A methionine on one of the target's helices is the landmark of this site: in the starting model, side chains from both the binder's sheet and its helix converge on it. The target is a LysR substrate-binding domain-containing protein from Pseudomonadota, and the binder is a 65-residue minibinder. Every structure and outcome here is a computed prediction, with no affinity measurement behind it.

Target sequence: MPEVFMSKHPRAALFEDMLVCVGCGTNKQLSEPLTFERYMSMGHVVLKFRHTRQPTMEEWYLLEHGFERRVEVVVQGFSLIAPFLSGTNRIGTMPLRLAQHFAKTTPLRIVQLPPPLPPPAFTEAVQWPELHNTDPASMWMREMMLQEASRLAPLPEIIERLGHADPTLRLLVPTATSISRAKSRKMLSPT

Starting binder: MDVRVLIFWLSTEFDGDEEVRAAIIVTLTPDGISITYRSEDDDEDAQVSEAFLEILADRIRERFR

Computed backbone of the complex, before any changes:
């Protein structure tokens, strides 16, 4: 049991993140907290992976509950979302840390995913080959990764700062509701 | 010139599940460090971490040049 649970690759957690909605900085439909009804009524820029059978976390929730967004643009990369938001009332969904990164160079408005959508926070981790577990170069590089990850602002601090700049963002704290169970994933990845 | 190539994987953990998203390839040379990434199993997951990989690479490069 433990060996199957831990996988064959050693690993370390890097940071936590969460999904948010983004739109053009001038999108007036994002000037107040987003309701699920408004979220569903808006046009969406949606990320689709090359294998269209693996939905994003928010898409998984929507499919599981029989909801369908109005998809106006499909892109294959998070970096392509913002160009198709510009000058429009479309919205997209992406990780909060990535939205902050893009907001440095593009006027973006970042808002909470409306209830009941937000999944819990998720963790990004790094793994390495077990044969290199005590390799000095591998140990040094992953310690560098861990050090740089530890210098990222923790998620609660980001949420607090965004809430001060835009009060509509102060409720970004995820609920304790789990939306990703093994049974749900089997239903979404047949054949 | 001695060159080392290290391979790491970036994974996302959610609700006890874990999915490997990308391979991170680090090349160590006497002149510096190169960090690139590639979606190992498919391209759909590499982009979840793109901003972090860019930030991480920039910070590491600053430490060495």

That methionine is Met141. Nearby, the binder's first strand pairs with the target strand running from Thr123 to Gln127, while the binder's helix lies along the target's Met144, Met145 and Glu148. Each round changes two binder residues in the parent sequence, the best design so far.

## Round 1

Phe8→Ile comes with Val48→Ala. Phe8, on the first strand, nestles among the target's Val126, Trp128, Met141, Arg142 and Met145; Val48, in the helix, only grazes the target's Phe78 and Glu124. The pair is computed to be strongly unfavorable and is dropped. The binder can no longer be placed with confidence. A short, branched isoleucine may fill the ring's pocket poorly, though the alanine could also contribute.

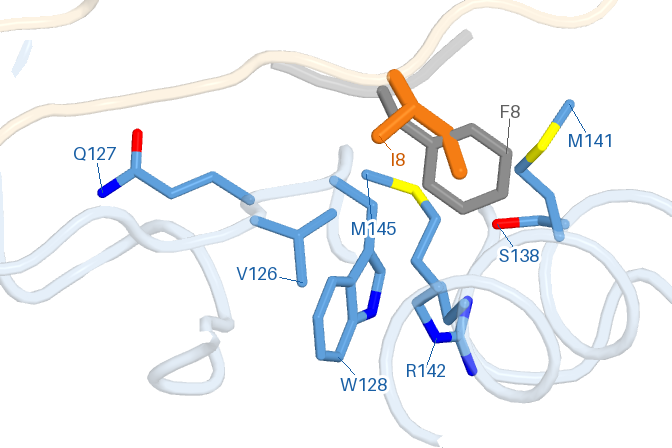
Phe8→Ile among the target's Val126, Trp128, Met141 and Met145, with the old side chain gray, the new one orange and target residues blue. Each close-up shows one of several predicted models, with close polar atoms joined by dashes; the text follows the consensus of the predictions, so the two can differ.

## Round 2

Glu13→Thr replaces a first-strand residue that forms a salt bridge with the target's Arg11 and a backbone hydrogen bond with its Thr123. Ile55→Asp alters a helix residue with no lasting target contact. This combination is computed to be favorable and becomes the parent sequence.

Thr13 keeps the backbone bond and gives up the salt bridge, while Asp55 sits against the target's like-charged Glu148. These contacts do not explain the gain. Threonine's preference for strands may help, but neither change is tested alone.

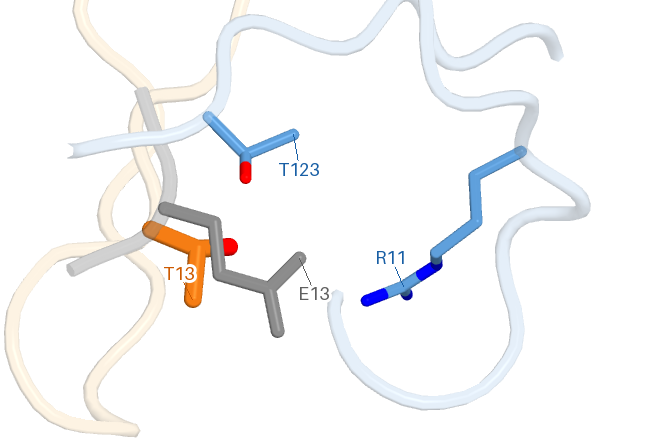
Glu13→Thr beside the target's Arg11 and Thr123.

## Round 3

Asp17→Arg, on the second strand, changes a residue that makes no persistent target contact. Ala51→Val enlarges a helix residue resting on the target's His101. The result is computed to be favorable, and both are carried forward.

Arg17 brushes the target's Trp60, and Val51 stays on His101. The binder resettles, bringing its Val48 onto the target's Phe15 and taking its Ile60 off Met141. A snugger hydrophobic fit near the start of the helix is plausible, although the arginine may share the credit.

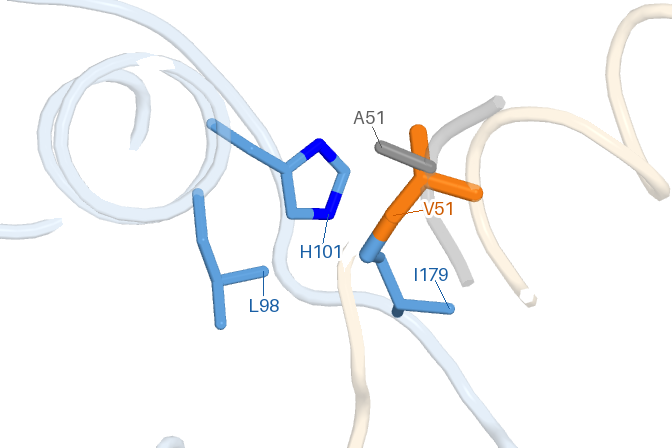
Ala51→Val near the target's Leu98 and His101.

## Round 4

Phe8→Met revisits the pocket between the target's Val126, Trp128 and Met141. With it comes Asp43→His, in a loop that skims the target's Phe49, Arg50 and Gln76. The pair is computed to be about neutral, so the parent sequence stays.

Met8 holds the target's Val126, Met141 and Met145 but loses Trp128 and Arg142, and His43 remains peripheral. Flexible methionine may follow this pocket better than isoleucine does, though the accompanying changes differ.

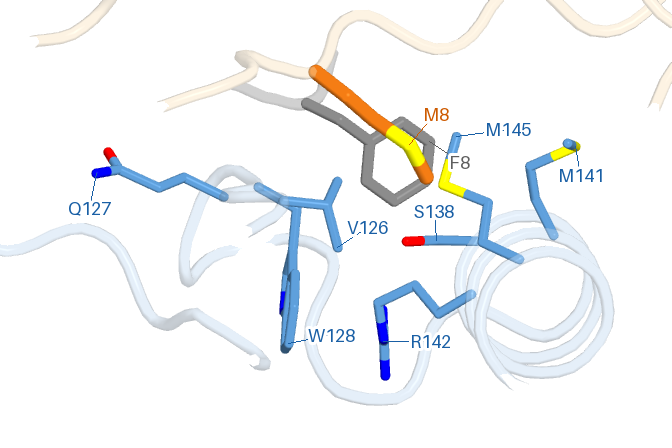
Phe8→Met in the pocket lined by the target's Val126, Trp128, Met141 and Met145.

## Round 5

Thr12→Arg replaces a residue that lies against the target's Phe122 and hydrogen-bonds to its Glu124. Arg17→Tyr removes the side chain brushing the target's Trp60. Together they are computed to be strongly unfavorable, and neither is kept.

Arg12 does form a salt bridge with Glu124, but the binder moves, and Tyr17 only grazes the target's Met6. A compact threonine may suit the paired strand better, or losing Arg17 may be the cost.

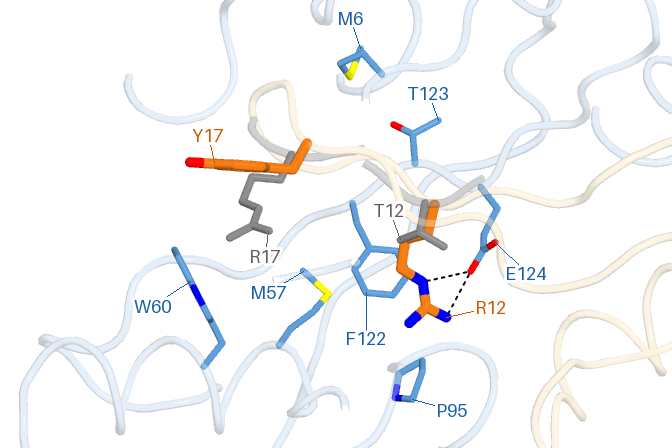
Thr12→Arg and Arg17→Tyr with the target's Met6, Trp60, Phe122 and Glu124.

## Round 6

Ser11→Leu alters a residue that hydrogen-bonds to the target's Gln127 and pairs with the backbone of its Ala125. Val20→Lys, on the second strand, replaces a faint contact with Gln127. This round is computed to be unfavorable, leaving the parent sequence in place.

Leu11 keeps the backbone pairing and leans on the target's Arg11 and Gln127, while Lys20 reaches the target's Met6. The binder shifts, and Gln127 loses its hydrogen bonds to both position 11 and the binder's Glu18. Hydrophobic contact probably compensates poorly for that polar network.

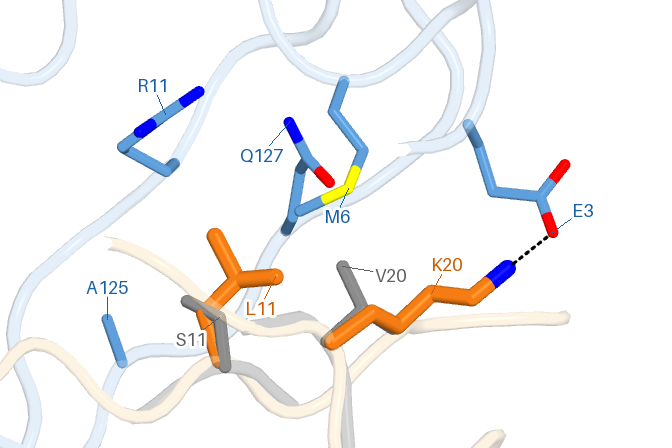
Ser11→Leu and Val20→Lys near the target's Met6, Arg11, Ala125 and Gln127.

## Round 7

Arg17→Trp and Asp42→Trp put large rings where the binder lightly touches the target's Trp60 and His51, respectively. The two are computed to be unfavorable and are set aside. Trp17 just reaches the target's Glu3, and Trp42 finds no stable partner. Both rings probably stay largely exposed, adding hydrophobic surface with little to bury it.

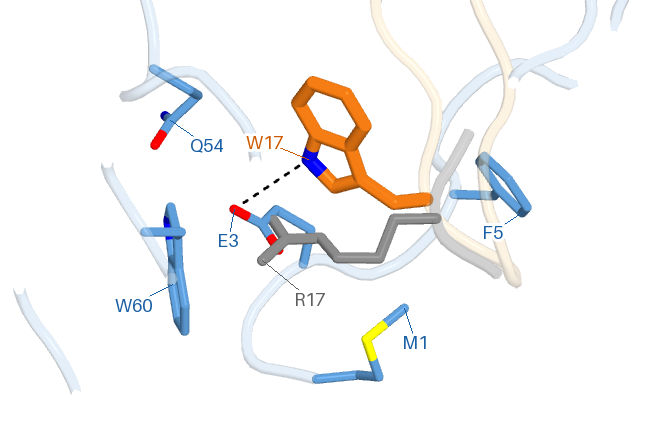
Arg17→Trp with the target's Glu3, Phe5 and Trp60.

## Round 8

Val20→Lys returns, again replacing the light touch on the target's Gln127, now with Asp58→Glu at a helix position free of regular target contact. Again the outcome is computed to be unfavorable, and the parent sequence stands.

Neither new side chain engages the target, yet the binder repositions. Direct contacts offer no explanation. Lys20 is common to this setback and round 6, hinting that valine supports the binder's own sheet.

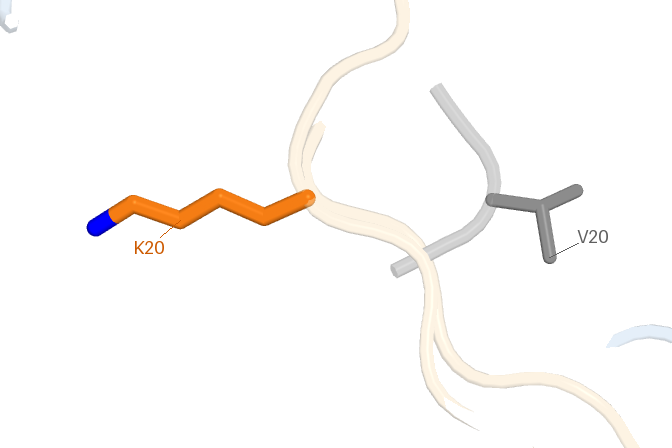
Val20→Lys with the old binder laid onto the new pose and no target residue close enough to draw.

## Round 9

Ala46→Ile enlarges a loop residue touching the target's Phe102, and Ile60→Tyr enlarges a helix residue touching its Trp140. The pair is computed to be unfavorable and is discarded. Both new side chains keep the same partners, so the contacts leave the loss unexplained; the extra bulk may simply fit less well.

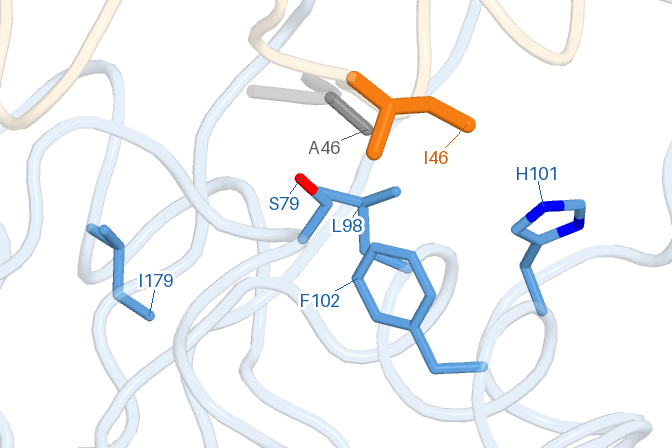
Ala46→Ile near the target's Leu98, His101 and Phe102.

## Round 10

Ser11→Thr adds a methyl group to the residue bonded to the target's Ala125 and Gln127, while Ala46→Arg replaces the contact with its Phe102. These changes are computed to be unfavorable, and the parent sequence is retained.

Thr11 preserves the backbone pairing, but neither it nor the binder's Glu18 hydrogen-bonds to Gln127. Arg46 leaves Phe102. The echo of Leu11 suggests that this network needs serine's small size as well as its hydroxyl, though Arg46 may add to the loss.

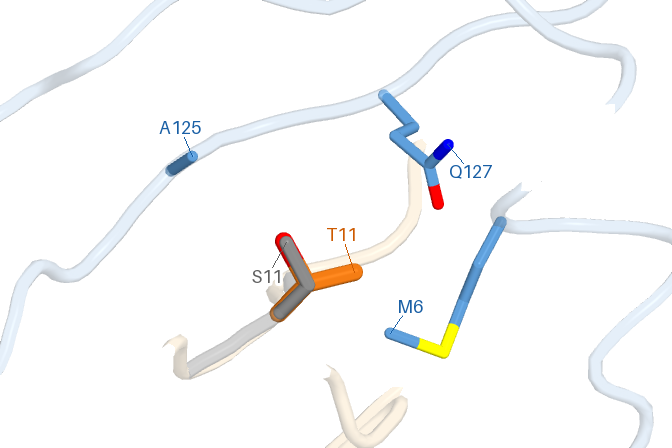
Ser11→Thr beside the target's Ala125 and Gln127.

## Round 11

Asp31→Thr, in a loop, and Thr36→Ser, on the third strand, alter residues with no consistent target contact. Their effect is computed to be essentially neutral, and they are not adopted. The replacements also stay clear of the target, as might be expected of mild changes outside the interface.

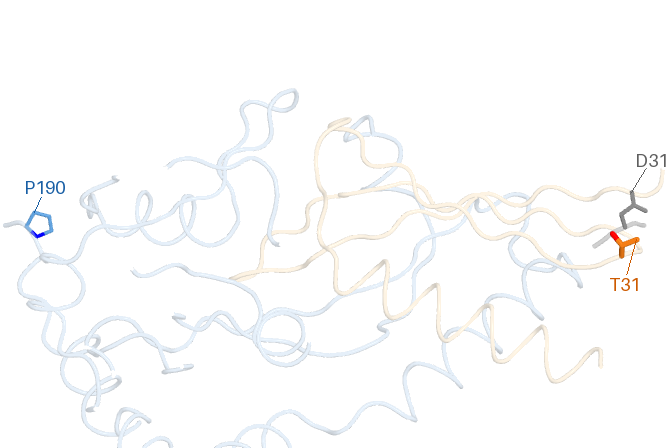
Asp31→Thr with the target's Pro190.

## Round 12

Glu18→Ile removes a salt bridge to the target's Arg11 and a hydrogen bond to its Gln127. Phe52→Met replaces a helix ring seated among the target's Phe15, Met145, Glu148, Ala149 and Leu152. The combination is computed to be strongly unfavorable and goes no further.

The binder slides, leaving Ile18 with only a backbone hydrogen bond to the target's Glu3. Met52 touches the target's Phe15 and Arg97 but abandons the rest of the pocket. A polar anchor and a hydrophobic one are disrupted together, and either could account for much of the loss.

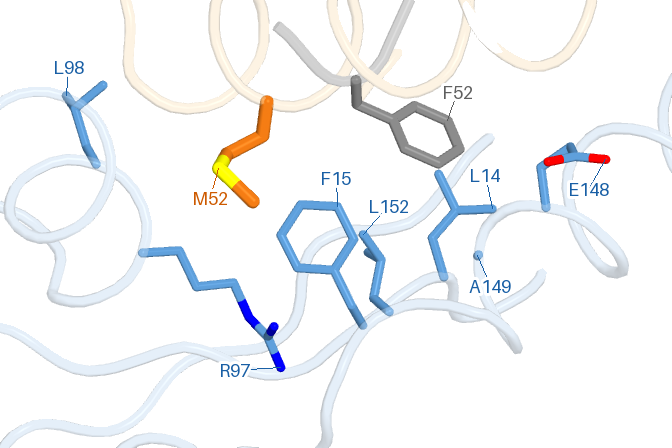
Phe52→Met among the target's Phe15, Arg97, Glu148, Ala149 and Leu152.

## Round 13

Asp41→Trp changes a loop residue lying against the target's Phe49 and Thr52, and Ala46→Phe changes the one against its Phe102. The net effect is computed to be about neutral, so the parent sequence continues.

Trp41 keeps both partners, whereas Phe46 loses Phe102. Elsewhere, the binder's Arg21 gains a salt bridge to the target's Glu124. The Phe102 contact therefore seems dispensable, unless gains elsewhere offset its loss.

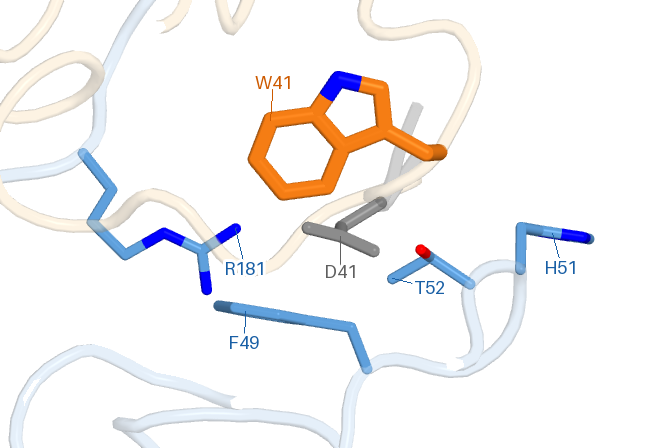
Asp41→Trp beside the target's Phe49, His51 and Thr52.

## Round 14

Asp41→Leu revisits the contact with the target's Phe49 and Thr52. Leu56→Ile reshapes a helix residue lying across the target's Met144, Met145 and Glu148. This pair is computed to be unfavorable and is not kept.

Leu41 retains only Phe49, and Ile56 only Glu148. As the binder shifts, its Phe52 also loses Met145 and its Val48 leaves the target's Phe15. Branching close to the backbone may keep isoleucine from reaching the methionines.

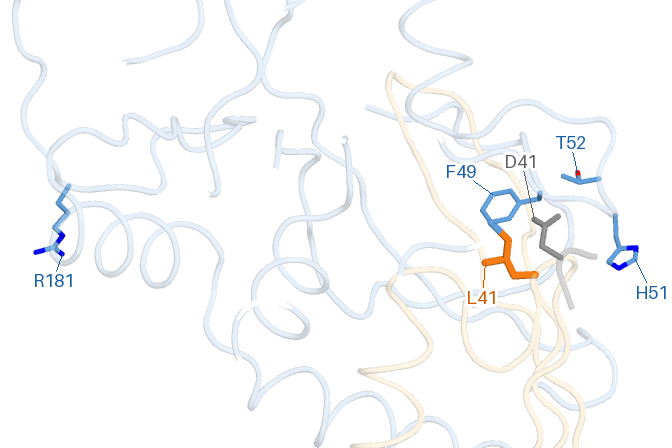
Asp41→Leu near the target's Phe49 and Thr52.

## Round 15

Ala46→Met replaces the residue on the target's Phe102, and Leu56→Lys puts a charge where leucine covers the target's Met144 and Met145 and touches its Glu148. The outcome is computed to be strongly unfavorable; the parent sequence is unchanged.

Met46 disengages and the binder moves. Lys56 forms a salt bridge with Glu148, but it loses both methionines and approaches the target's like-charged Arg151. As with Ile56, uncovering the methionines is the likely cost, and the ion pair apparently does not repay it.

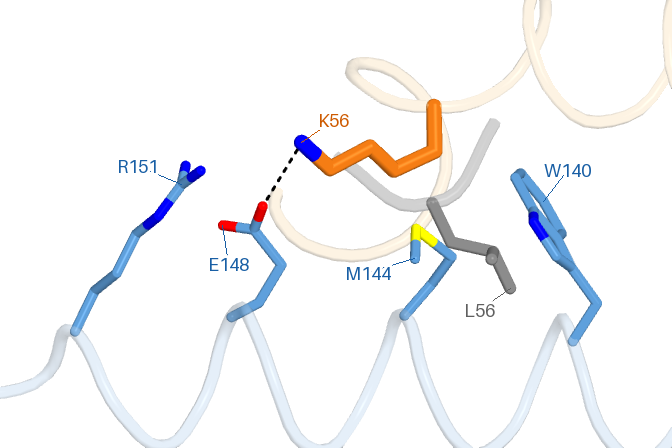
Leu56→Lys near the target's Met144, Glu148 and Arg151, with the old binder laid onto the new pose.

## Round 16

Leu28→Ala trims a second-strand residue that grazes the target's Ala137, while Asp41→Leu again replaces the contact with its Phe49 and Thr52. The pair is computed to be unfavorable and is dropped.

Neither new residue holds on to the target. Leucine at 41 has now failed to keep Thr52 in both its appearances, whereas aspartate and tryptophan keep it, which may matter. Ala28 could also loosen the binder's own core.

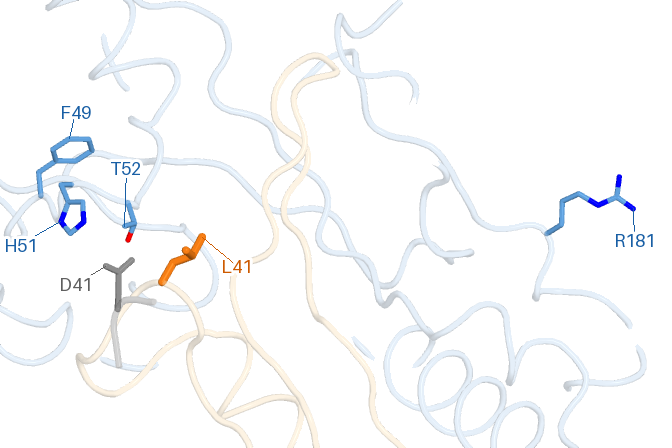
Asp41→Leu with the target's Phe49, His51 and Thr52.

## What the target wants

The best design overall comes from round 3 and carries Glu13→Thr, Ile55→Asp, Asp17→Arg and Ala51→Val. It is computed to be far more favorable than the start, with a confidently predicted interface.

Final binder: MDVRVLIFWLSTTFDGREEVRAAIIVTLTPDGISITYRSEDDDEDAQVSEVFLEDLADRIRERFR

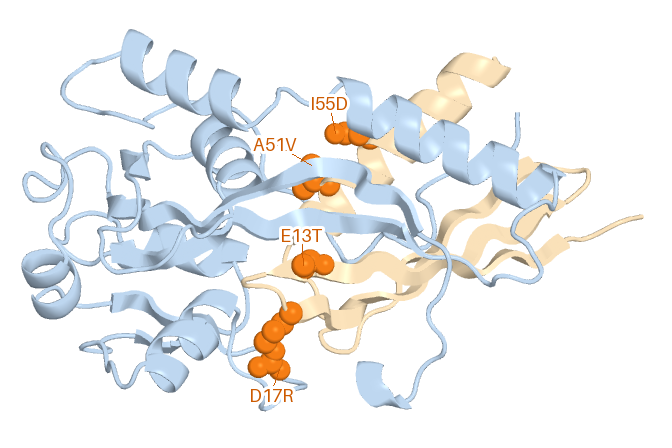
The final complex, with the target pale blue, the binder pale orange and side chains that differ from the start as orange spheres.

Because the changes come in pairs, preferences at single positions remain inferences. The predictions favor a binder strand that pairs with the target from Thr123 to Gln127, with a small serine at 11 and threonines at 12 and 13. They also favor the binder's Glu18 linking the target's Arg11 and Gln127.

The hydrophobic contacts call for well-fitted shapes: phenylalanine or possibly methionine at binder position 8 against the target's Met141, phenylalanine at 52 between its Phe15 and Leu152, and leucine at 56 over its Met144 and Met145. The favored helix also has Val48 on the target's Phe15, Val51 on its His101 and Ile60 on its Trp140.

The predictions argue against enlarging binder position 11, placing aromatic rings at 17, lysine at 20 or leucine at 41, and trading a fitted side chain at 12 or 56 for a new salt bridge.